# Antibody variants against an ArsR family transcriptional regulator

Target, an ArsR family transcriptional regulator: MTVIPALTPDQLSLLADAFRLLGDPTRLRIVMHCMDGPRSVGAIACELGLSQPLVSHHLRLLRTARLLRAVRQARHVFYTVSDHHISHMIADLAAHMAEKTTDQDAAQHP

Starting antibody Fv, each chain numbered sequentially: VH: QVQLVQSGAEVKKPGASVKVSCKASGYDFEIFYIHWVRQAPGQGLEWMGYIWPRNGTTKYNEKFKGKATMTSDTSASTAYMELSSLRSDDTAVYYCARTLFVDNPFKYWGQGTTVTVSS VL: DIVMTQSPSTLSASVGDRVTITCKASQSIDNRLAWYQQKPGKAPKLLISDAFILLSGVPSRFSGSGSGTEFTLTISSLQPDDFATYFCQQYRYLPLTFGQGTKLEIK

Computed backbone of the complex, before any changes:
Amino acid sequence: MTVIPALTPDQLSLLADAFRLLGDPTRLRIVMHCMDGPRSVGAIACELGLSQPLVSHHLRLLRTARLLRAVRQARHVFYTVSDHHISHMIADLAAHMAEKTTDQDAAQHP
Amino acid sequence: QVQLVQSGAEVKKPGASVKVSCKASGYDFEIFYIHWVRQAPGQGLEWMGYIWPRNGTTKYNEKFKGKATMTSDTSASTAYMELSSLRSDDTAVYYCARTLFVDNPFKYWGQGTTVTVSS
Amino acid sequence: DIVMTQSPSTLSASVGDRVTITCKASQSIDNRLAWYQQKPGKAPKLLISDAFILLSGVPSRFSGSGSGTEFTLTISSLQPDDFATYFCQQYRYLPLTFGQGTKLEIK
């Protein structure tokens, strides 16, 4: 017999907060950029055309919500997605938006 | 660190086939698209198509339908491209490249695999 | 298919020169254009995305501009390491297509 775990009310609130944070286009872009590989604050700011203070603010929110984690390597801090559950969810939703459309639509932004 | 390591150079006769591999490391292989790009000697770059390893979805440039077959093996973190019925004008360097989305530019490339088809 | 046309095909220049390479698309691709540098025997290296966004680690002497159908890559002060072939690429429409390349040679 297999028992399927249920979320506690507190865990459900944390999950809802995570989705709310990802609902911001700038934060979503930052998370997706970090899915493509570990990124420093400077790299995110440069490659997304954002100020470093703004990126640092968003990274703090995303790290607190456990959507991203910080990894120190030498003198630098890099951000990556916390685990495969987060990256798989985002990748599957992005692929869903792109699937079932024509090839012309697949080359366009979702 | 993201790496794409391709199989070694191949010399084939016309009519044969060849299967080029692209072994990935340093990332979650199944959620990234693998594109294949061809470069004939002294020529530009041609996009051949992609595969998404998570569900096996492929898209081919019409120019290469029937010529190229793209597959992947998630357990081996490896993408493959097979070229059939080789002709001398299939002589080229073949690259694999990784993107998170189909409409991304190519930041991460394999080192290239030279396929030579000589009669 | 979107045809990407680069000019010039070959460019001779000296260290310190300002160099401009152009890329024209056969129809609008908005800003969905990338620039690559390729040295003999090596895979292409992405320099610029979205027409003007410089990737981390790429020297600031490289810059891009343009939108719609006309785009430029500029190297403000050519260095010895910059002698290579340069390609543009559109990623607005499938199939993805590249320009034919511009070979930048030492004078």

All structures and binding effects described here were predicted by computation, and none was measured.

## The heavy-chain CDR3 and CDR1 contacts

Round 1 tried heavy-chain L100→D in CDR3, which ranked lower than the starting design. The leucine had rested against target M35, and the variant could not be placed reliably. A carboxylate probably suited neither that greasy methionine nor the acidic target D36 beside it.

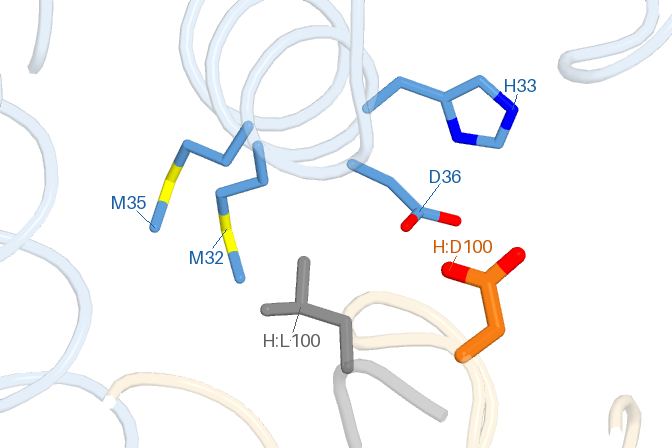
Heavy-chain L100→D near target M32, H33, M35 and D36, with the old side chain gray, the new one orange and target residues blue. Throughout, dashed lines are the polar contacts of just the one model drawn; only those that persist from model to model count as bonds in the text.

In round 2, heavy-chain L100→S left predicted affinity about level, so the start remained the incumbent. Serine only grazed target D36, and the antibody shifted. Heavy-chain V102 reached target M32, while some contacts with target D36 and E47 disappeared. This tolerance suggested that aspartate's charge had mattered more than the loss of leucine.

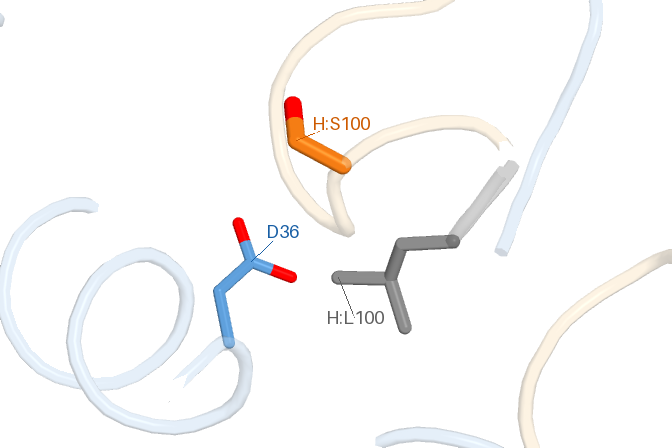
Heavy-chain L100→S beside target D36, with the old binder laid onto the new pose.

Round 3 paired heavy-chain R98→N with light-chain R92→D and was far inferior by the score. Heavy-chain R98 had formed a salt bridge with target D36 and hydrogen-bonded to its backbone, whereas light-chain R92 had no steady partner. No dependable pose emerged. Losing the grip on D36 was the likelier cause, since asparagine is short and neutral, but neither mutation was tested alone.

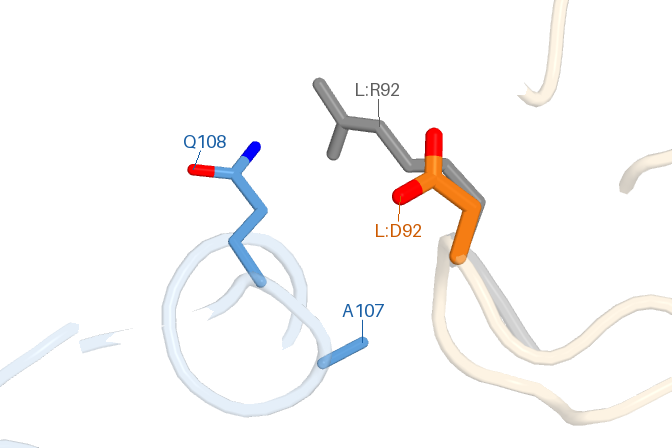
Light-chain R92→D with target A107 and Q108, the variant laid onto the earlier design's pose.

With heavy-chain D28→P in round 4, the modelled interaction got much weaker. This CDR1 aspartate had hydrogen-bonded to target H84 and H88, and the variant's placement was uncertain. Proline's side chain cannot make those bonds, and its ring may also have distorted the loop.

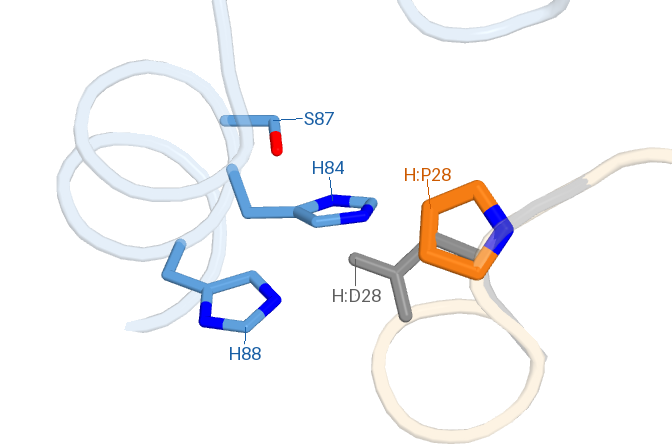
Heavy-chain D28→P near target H84, S87 and H88, the variant laid onto the earlier design's pose.

Round 5 introduced heavy-chain F101→L, which ranked higher and became the incumbent. Phenylalanine had lain against target M32 and A94, and leucine kept only M32. However, heavy-chain L100 now reached M32 too, and light-chain S56 settled against target E47. The smaller side chain may have let the surrounding interface seat better.

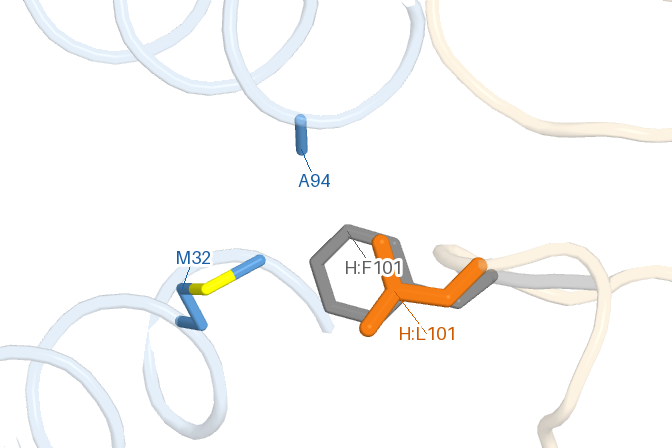
Heavy-chain F101→L with target M32 and A94.

## The light-chain loops and heavy-chain CDR1

Predicted affinity rose with light-chain S56→F in round 6, and the mutation was carried forward. Serine had touched target E47 and hydrogen-bonded to it through its own backbone. Phenylalanine preserved those contacts and also covered target G42, A43 and C46. Such small residues plausibly left an open stretch of helix for a broad ring.

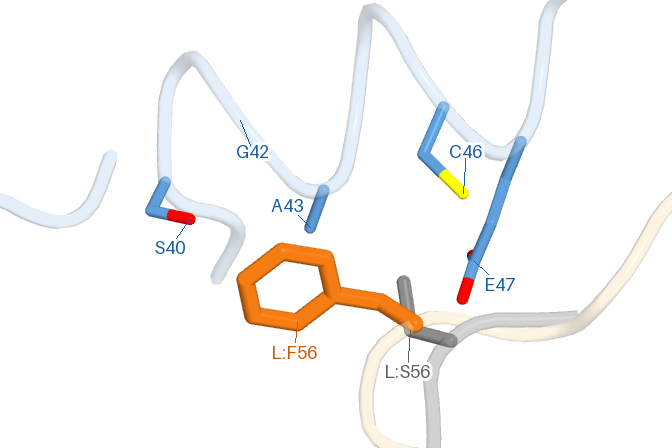
Light-chain S56→F with target G42, A43, C46 and E47.

Round 7 combined heavy-chain F32→Y with light-chain L94→D and ranked far below the incumbent. Phenylalanine had contacted target M35 and D36. Tyrosine stayed on M35 and hydrogen-bonded to its backbone, but lost D36. Light-chain position 94 had no lasting contact either way, so the contacts did not readily explain a drop this large or show which mutation caused it.

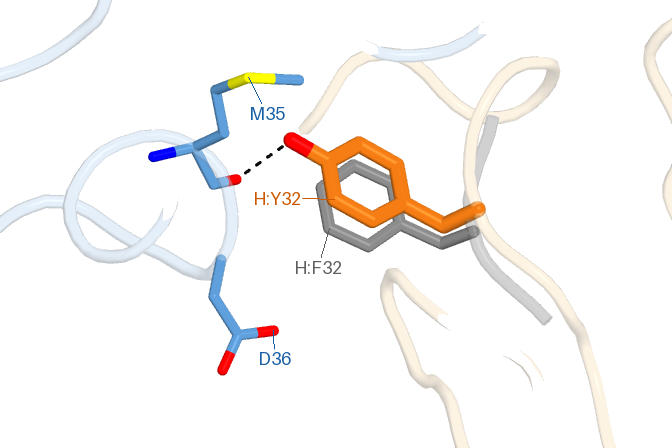
Heavy-chain F32→Y beside target M35 and D36.

Light-chain R92→Y, in round 8, made no appreciable difference to the ranking and was not kept. Neither side chain engaged the target consistently from this CDR3 position, which supported the suspicion that round 3 had mostly reflected heavy-chain R98.

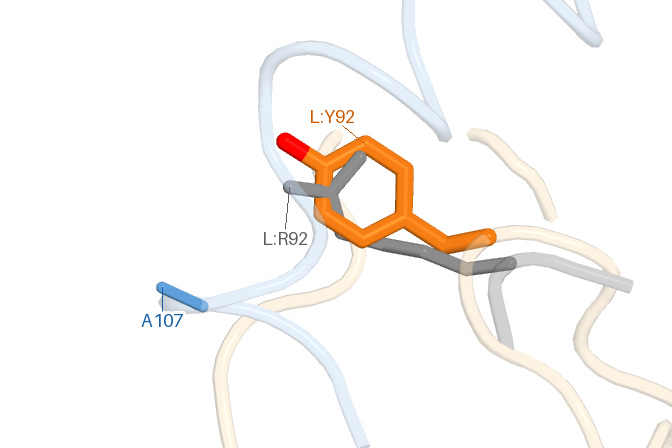
Light-chain R92→Y with target A107.

## Around the target's H88 helix

Round 9 brought heavy-chain E30→Y and L101→V together, and predicted affinity fell. Tyrosine still leaned on target H88 but lacked glutamate's hydrogen bond to it, and heavy-chain R54 lost its own bond to that histidine. Valine, shorter than leucine, scarcely reached target M32. Either the thinner polar network or the looser packing could have been responsible.

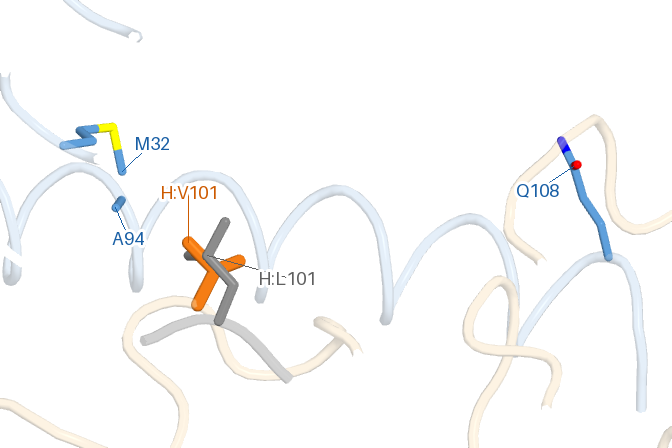
Heavy-chain L101→V with target M32, A94 and Q108.

In round 10, heavy-chain I31→T was computed to be unfavorable. Isoleucine had spanned target S87, H88 and A91, while threonine retained only S87. The smaller, more polar side chain apparently covered too little of this helix face.

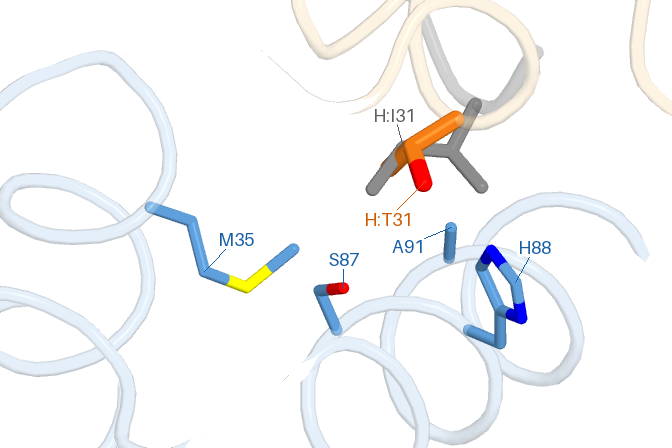
Heavy-chain I31→T among target M35, S87, H88 and A91.

Heavy-chain R54→Y and light-chain F56→T made the modelled interaction far weaker in round 11. The arginine, in CDR2, had hydrogen-bonded to target H88 and formed a salt bridge with target D92, while the phenylalanine had covered the helix around target A43. The variant gave no trustworthy pose. It had lost both a complementary charge and a broad packing surface, and their shares could not be separated.

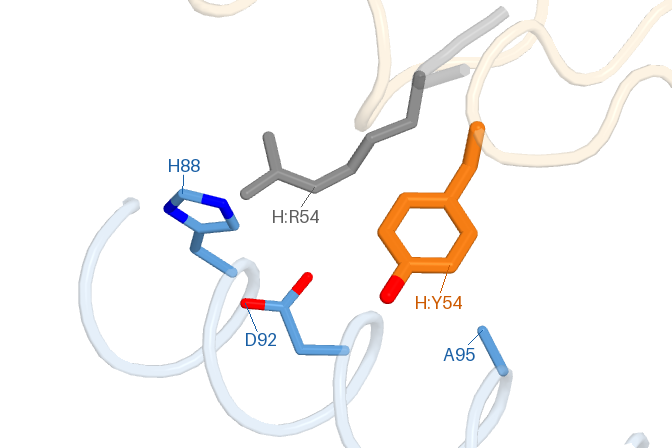
Heavy-chain R54→Y with target H88, D92 and A95.

Round 12 tested heavy-chain I31→Y with light-chain L55→I, and the pair ranked much lower. The heavy-chain isoleucine had fitted against target S87, H88 and A91, whereas the light-chain leucine had only brushed target C46 and E47. The new contacts could not be assigned with confidence. Tyrosine may have been too bulky for the site, though the light-chain mutation could have contributed.

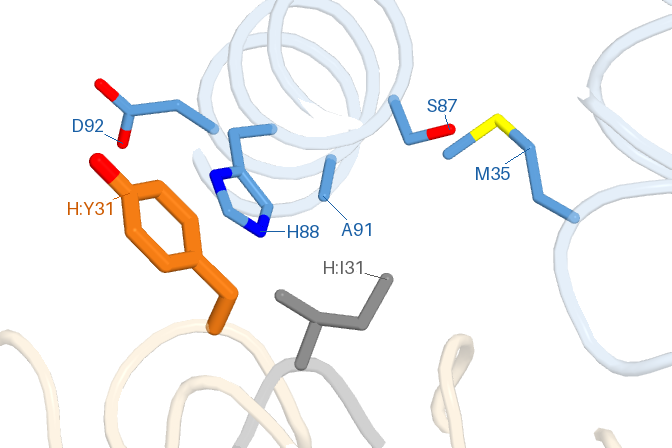
Heavy-chain I31→Y near target S87, H88, A91 and D92.

## Around target D36, R39 and E47

Round 13 made the mutation K107→Q in heavy-chain CDR3, and it was inferior by the score. Lysine had sat close to the like-charged target R39, and glutamine replaced that repulsion with a hydrogen bond. Those contacts alone did not explain the result. Perhaps a positive charge was useful in a region that also held the acidic target D36 and E47.

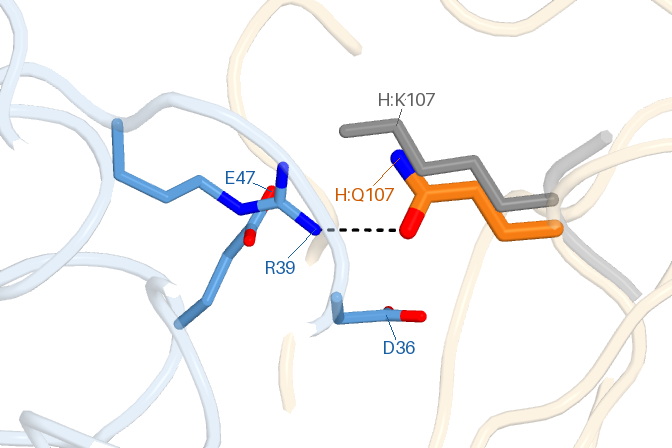
Heavy-chain K107→Q with target D36, R39 and E47.

In round 14, heavy-chain T57→K plus K107→R was computed to be favorable, and both joined the incumbent. Arginine remained near the positive charge of target R39, but now lay against that residue and formed a salt bridge with target E47. The new lysine just skimmed target E99, where threonine had made no steady contact. Arginine looked like the larger contributor, although no variant isolated it.

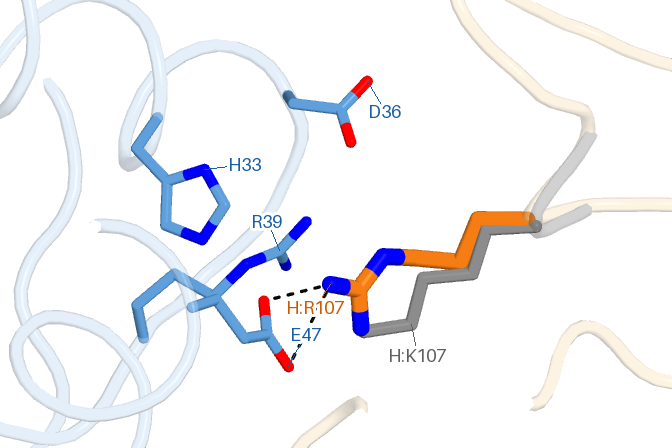
Heavy-chain K107→R with target H33, D36, R39 and E47.

Heavy-chain F32→K ranked about even with the new incumbent in round 15 and was not adopted. Lysine kept the contact with target D36 and exchanged the ring's packing on target M35 for a hydrogen bond to its backbone. Heavy-chain L100 also gained contact with D36. These gains may have offset the missing ring.

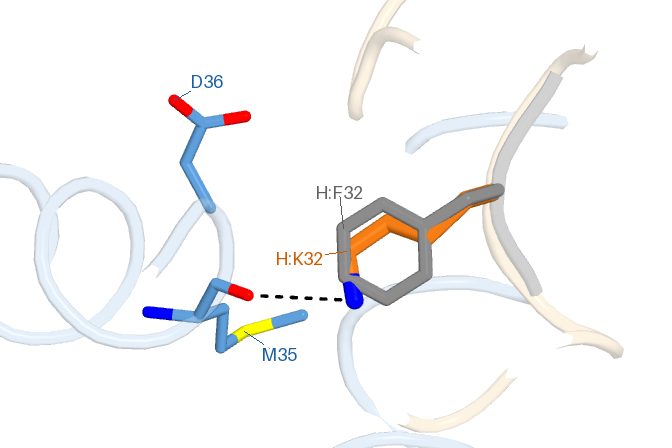
Heavy-chain F32→K beside target M35 and D36.

Round 16 coupled light-chain L55→K with the reversion F56→S, and predicted affinity fell. Lysine formed a salt bridge with target E47, which leucine had hardly touched. Serine retained target A43 and E47, including the backbone hydrogen bond, but lost target G42. Given round 6, the new charge pair probably failed to make up for the aromatic surface.

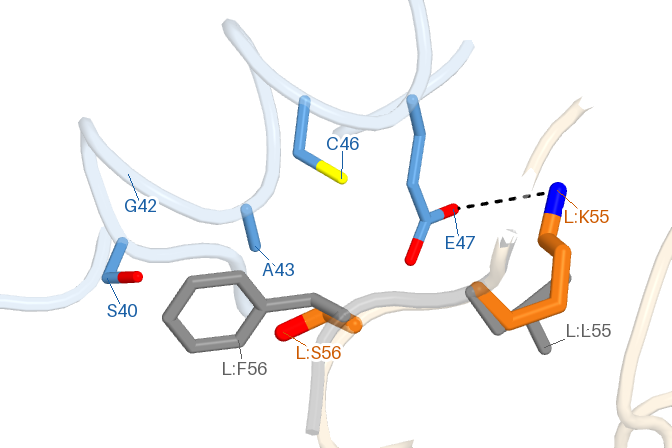
Light-chain L55→K and F56→S with target G42, A43, C46 and E47.

## The heavy-chain CDR2 contacts

Round 17 tried heavy-chain R54→N, which ranked far lower and left the incumbent in place. Arginine had linked target H88 and D92, and without it the model found no convincing arrangement. Asparagine presumably lacked the reach and charge for that job, and lost charge would also fit the tyrosine result in round 11.

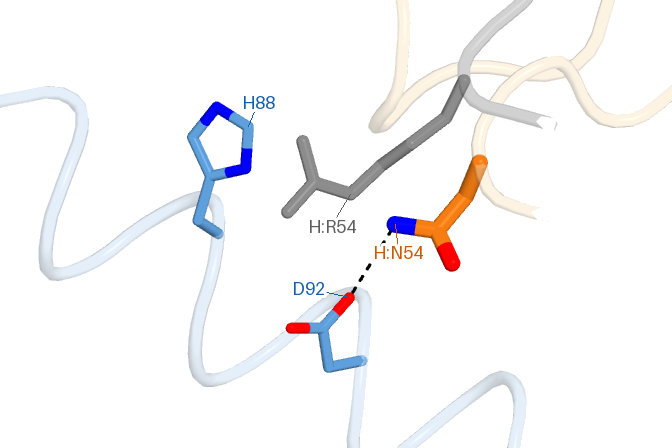
Heavy-chain R54→N with target H88 and D92.

## What this target wants from a binder

The best design came from round 14 and ranked far above the start, with a confidently predicted interface. It carried heavy-chain T57→K, F101→L and K107→R, together with light-chain S56→F.

Its sequence: VH: QVQLVQSGAEVKKPGASVKVSCKASGYDFEIFYIHWVRQAPGQGLEWMGYIWPRNGKTKYNEKFKGKATMTSDTSASTAYMELSSLRSDDTAVYYCARTLLVDNPFRYWGQGTTVTVSS VL: DIVMTQSPSTLSASVGDRVTITCKASQSIDNRLAWYQQKPGKAPKLLISDAFILLFGVPSRFSGSGSGTEFTLTISSLQPDDFATYFCQQYRYLPLTFGQGTKLEIK

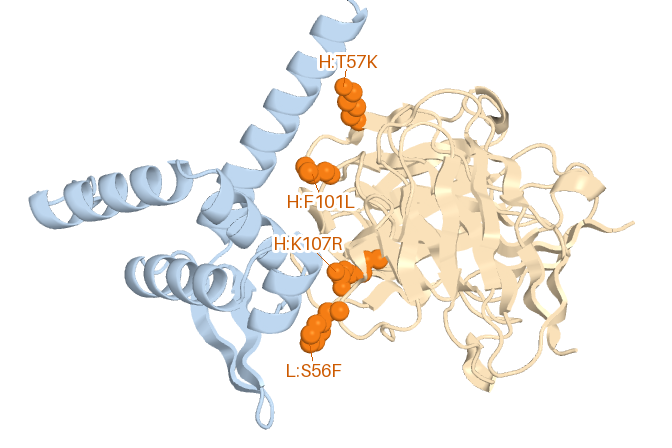
The whole final complex, with the target pale blue, the binder pale orange and side chains that differ from the start as orange spheres.

The predictions favored long, positive side chains facing the target's acids: heavy-chain R54 at target D92 and, on evidence from paired mutations, heavy-chain R98 at target D36 and heavy-chain R107 at target E47. They also favored keeping heavy-chain D28 as a hydrogen-bonding partner for target H84 and H88.

For packing, they preferred medium-sized aliphatic residues, with heavy-chain I31 on the target's H88 helix and heavy-chain L101 on target M32, and an aromatic ring at light-chain 56 over target G42 and A43. Heavy-chain 32 tolerated lysine, heavy-chain 100 serine and light-chain 92 tyrosine.

By the same predictions, the heavy-chain choices to avoid were aspartate at 100, proline at 28, threonine and possibly a bulky ring at 31, and loss of positive charge at 54 or 107. A new hydrogen bond or salt bridge did not guarantee higher predicted affinity when it came at the cost of charge or packing.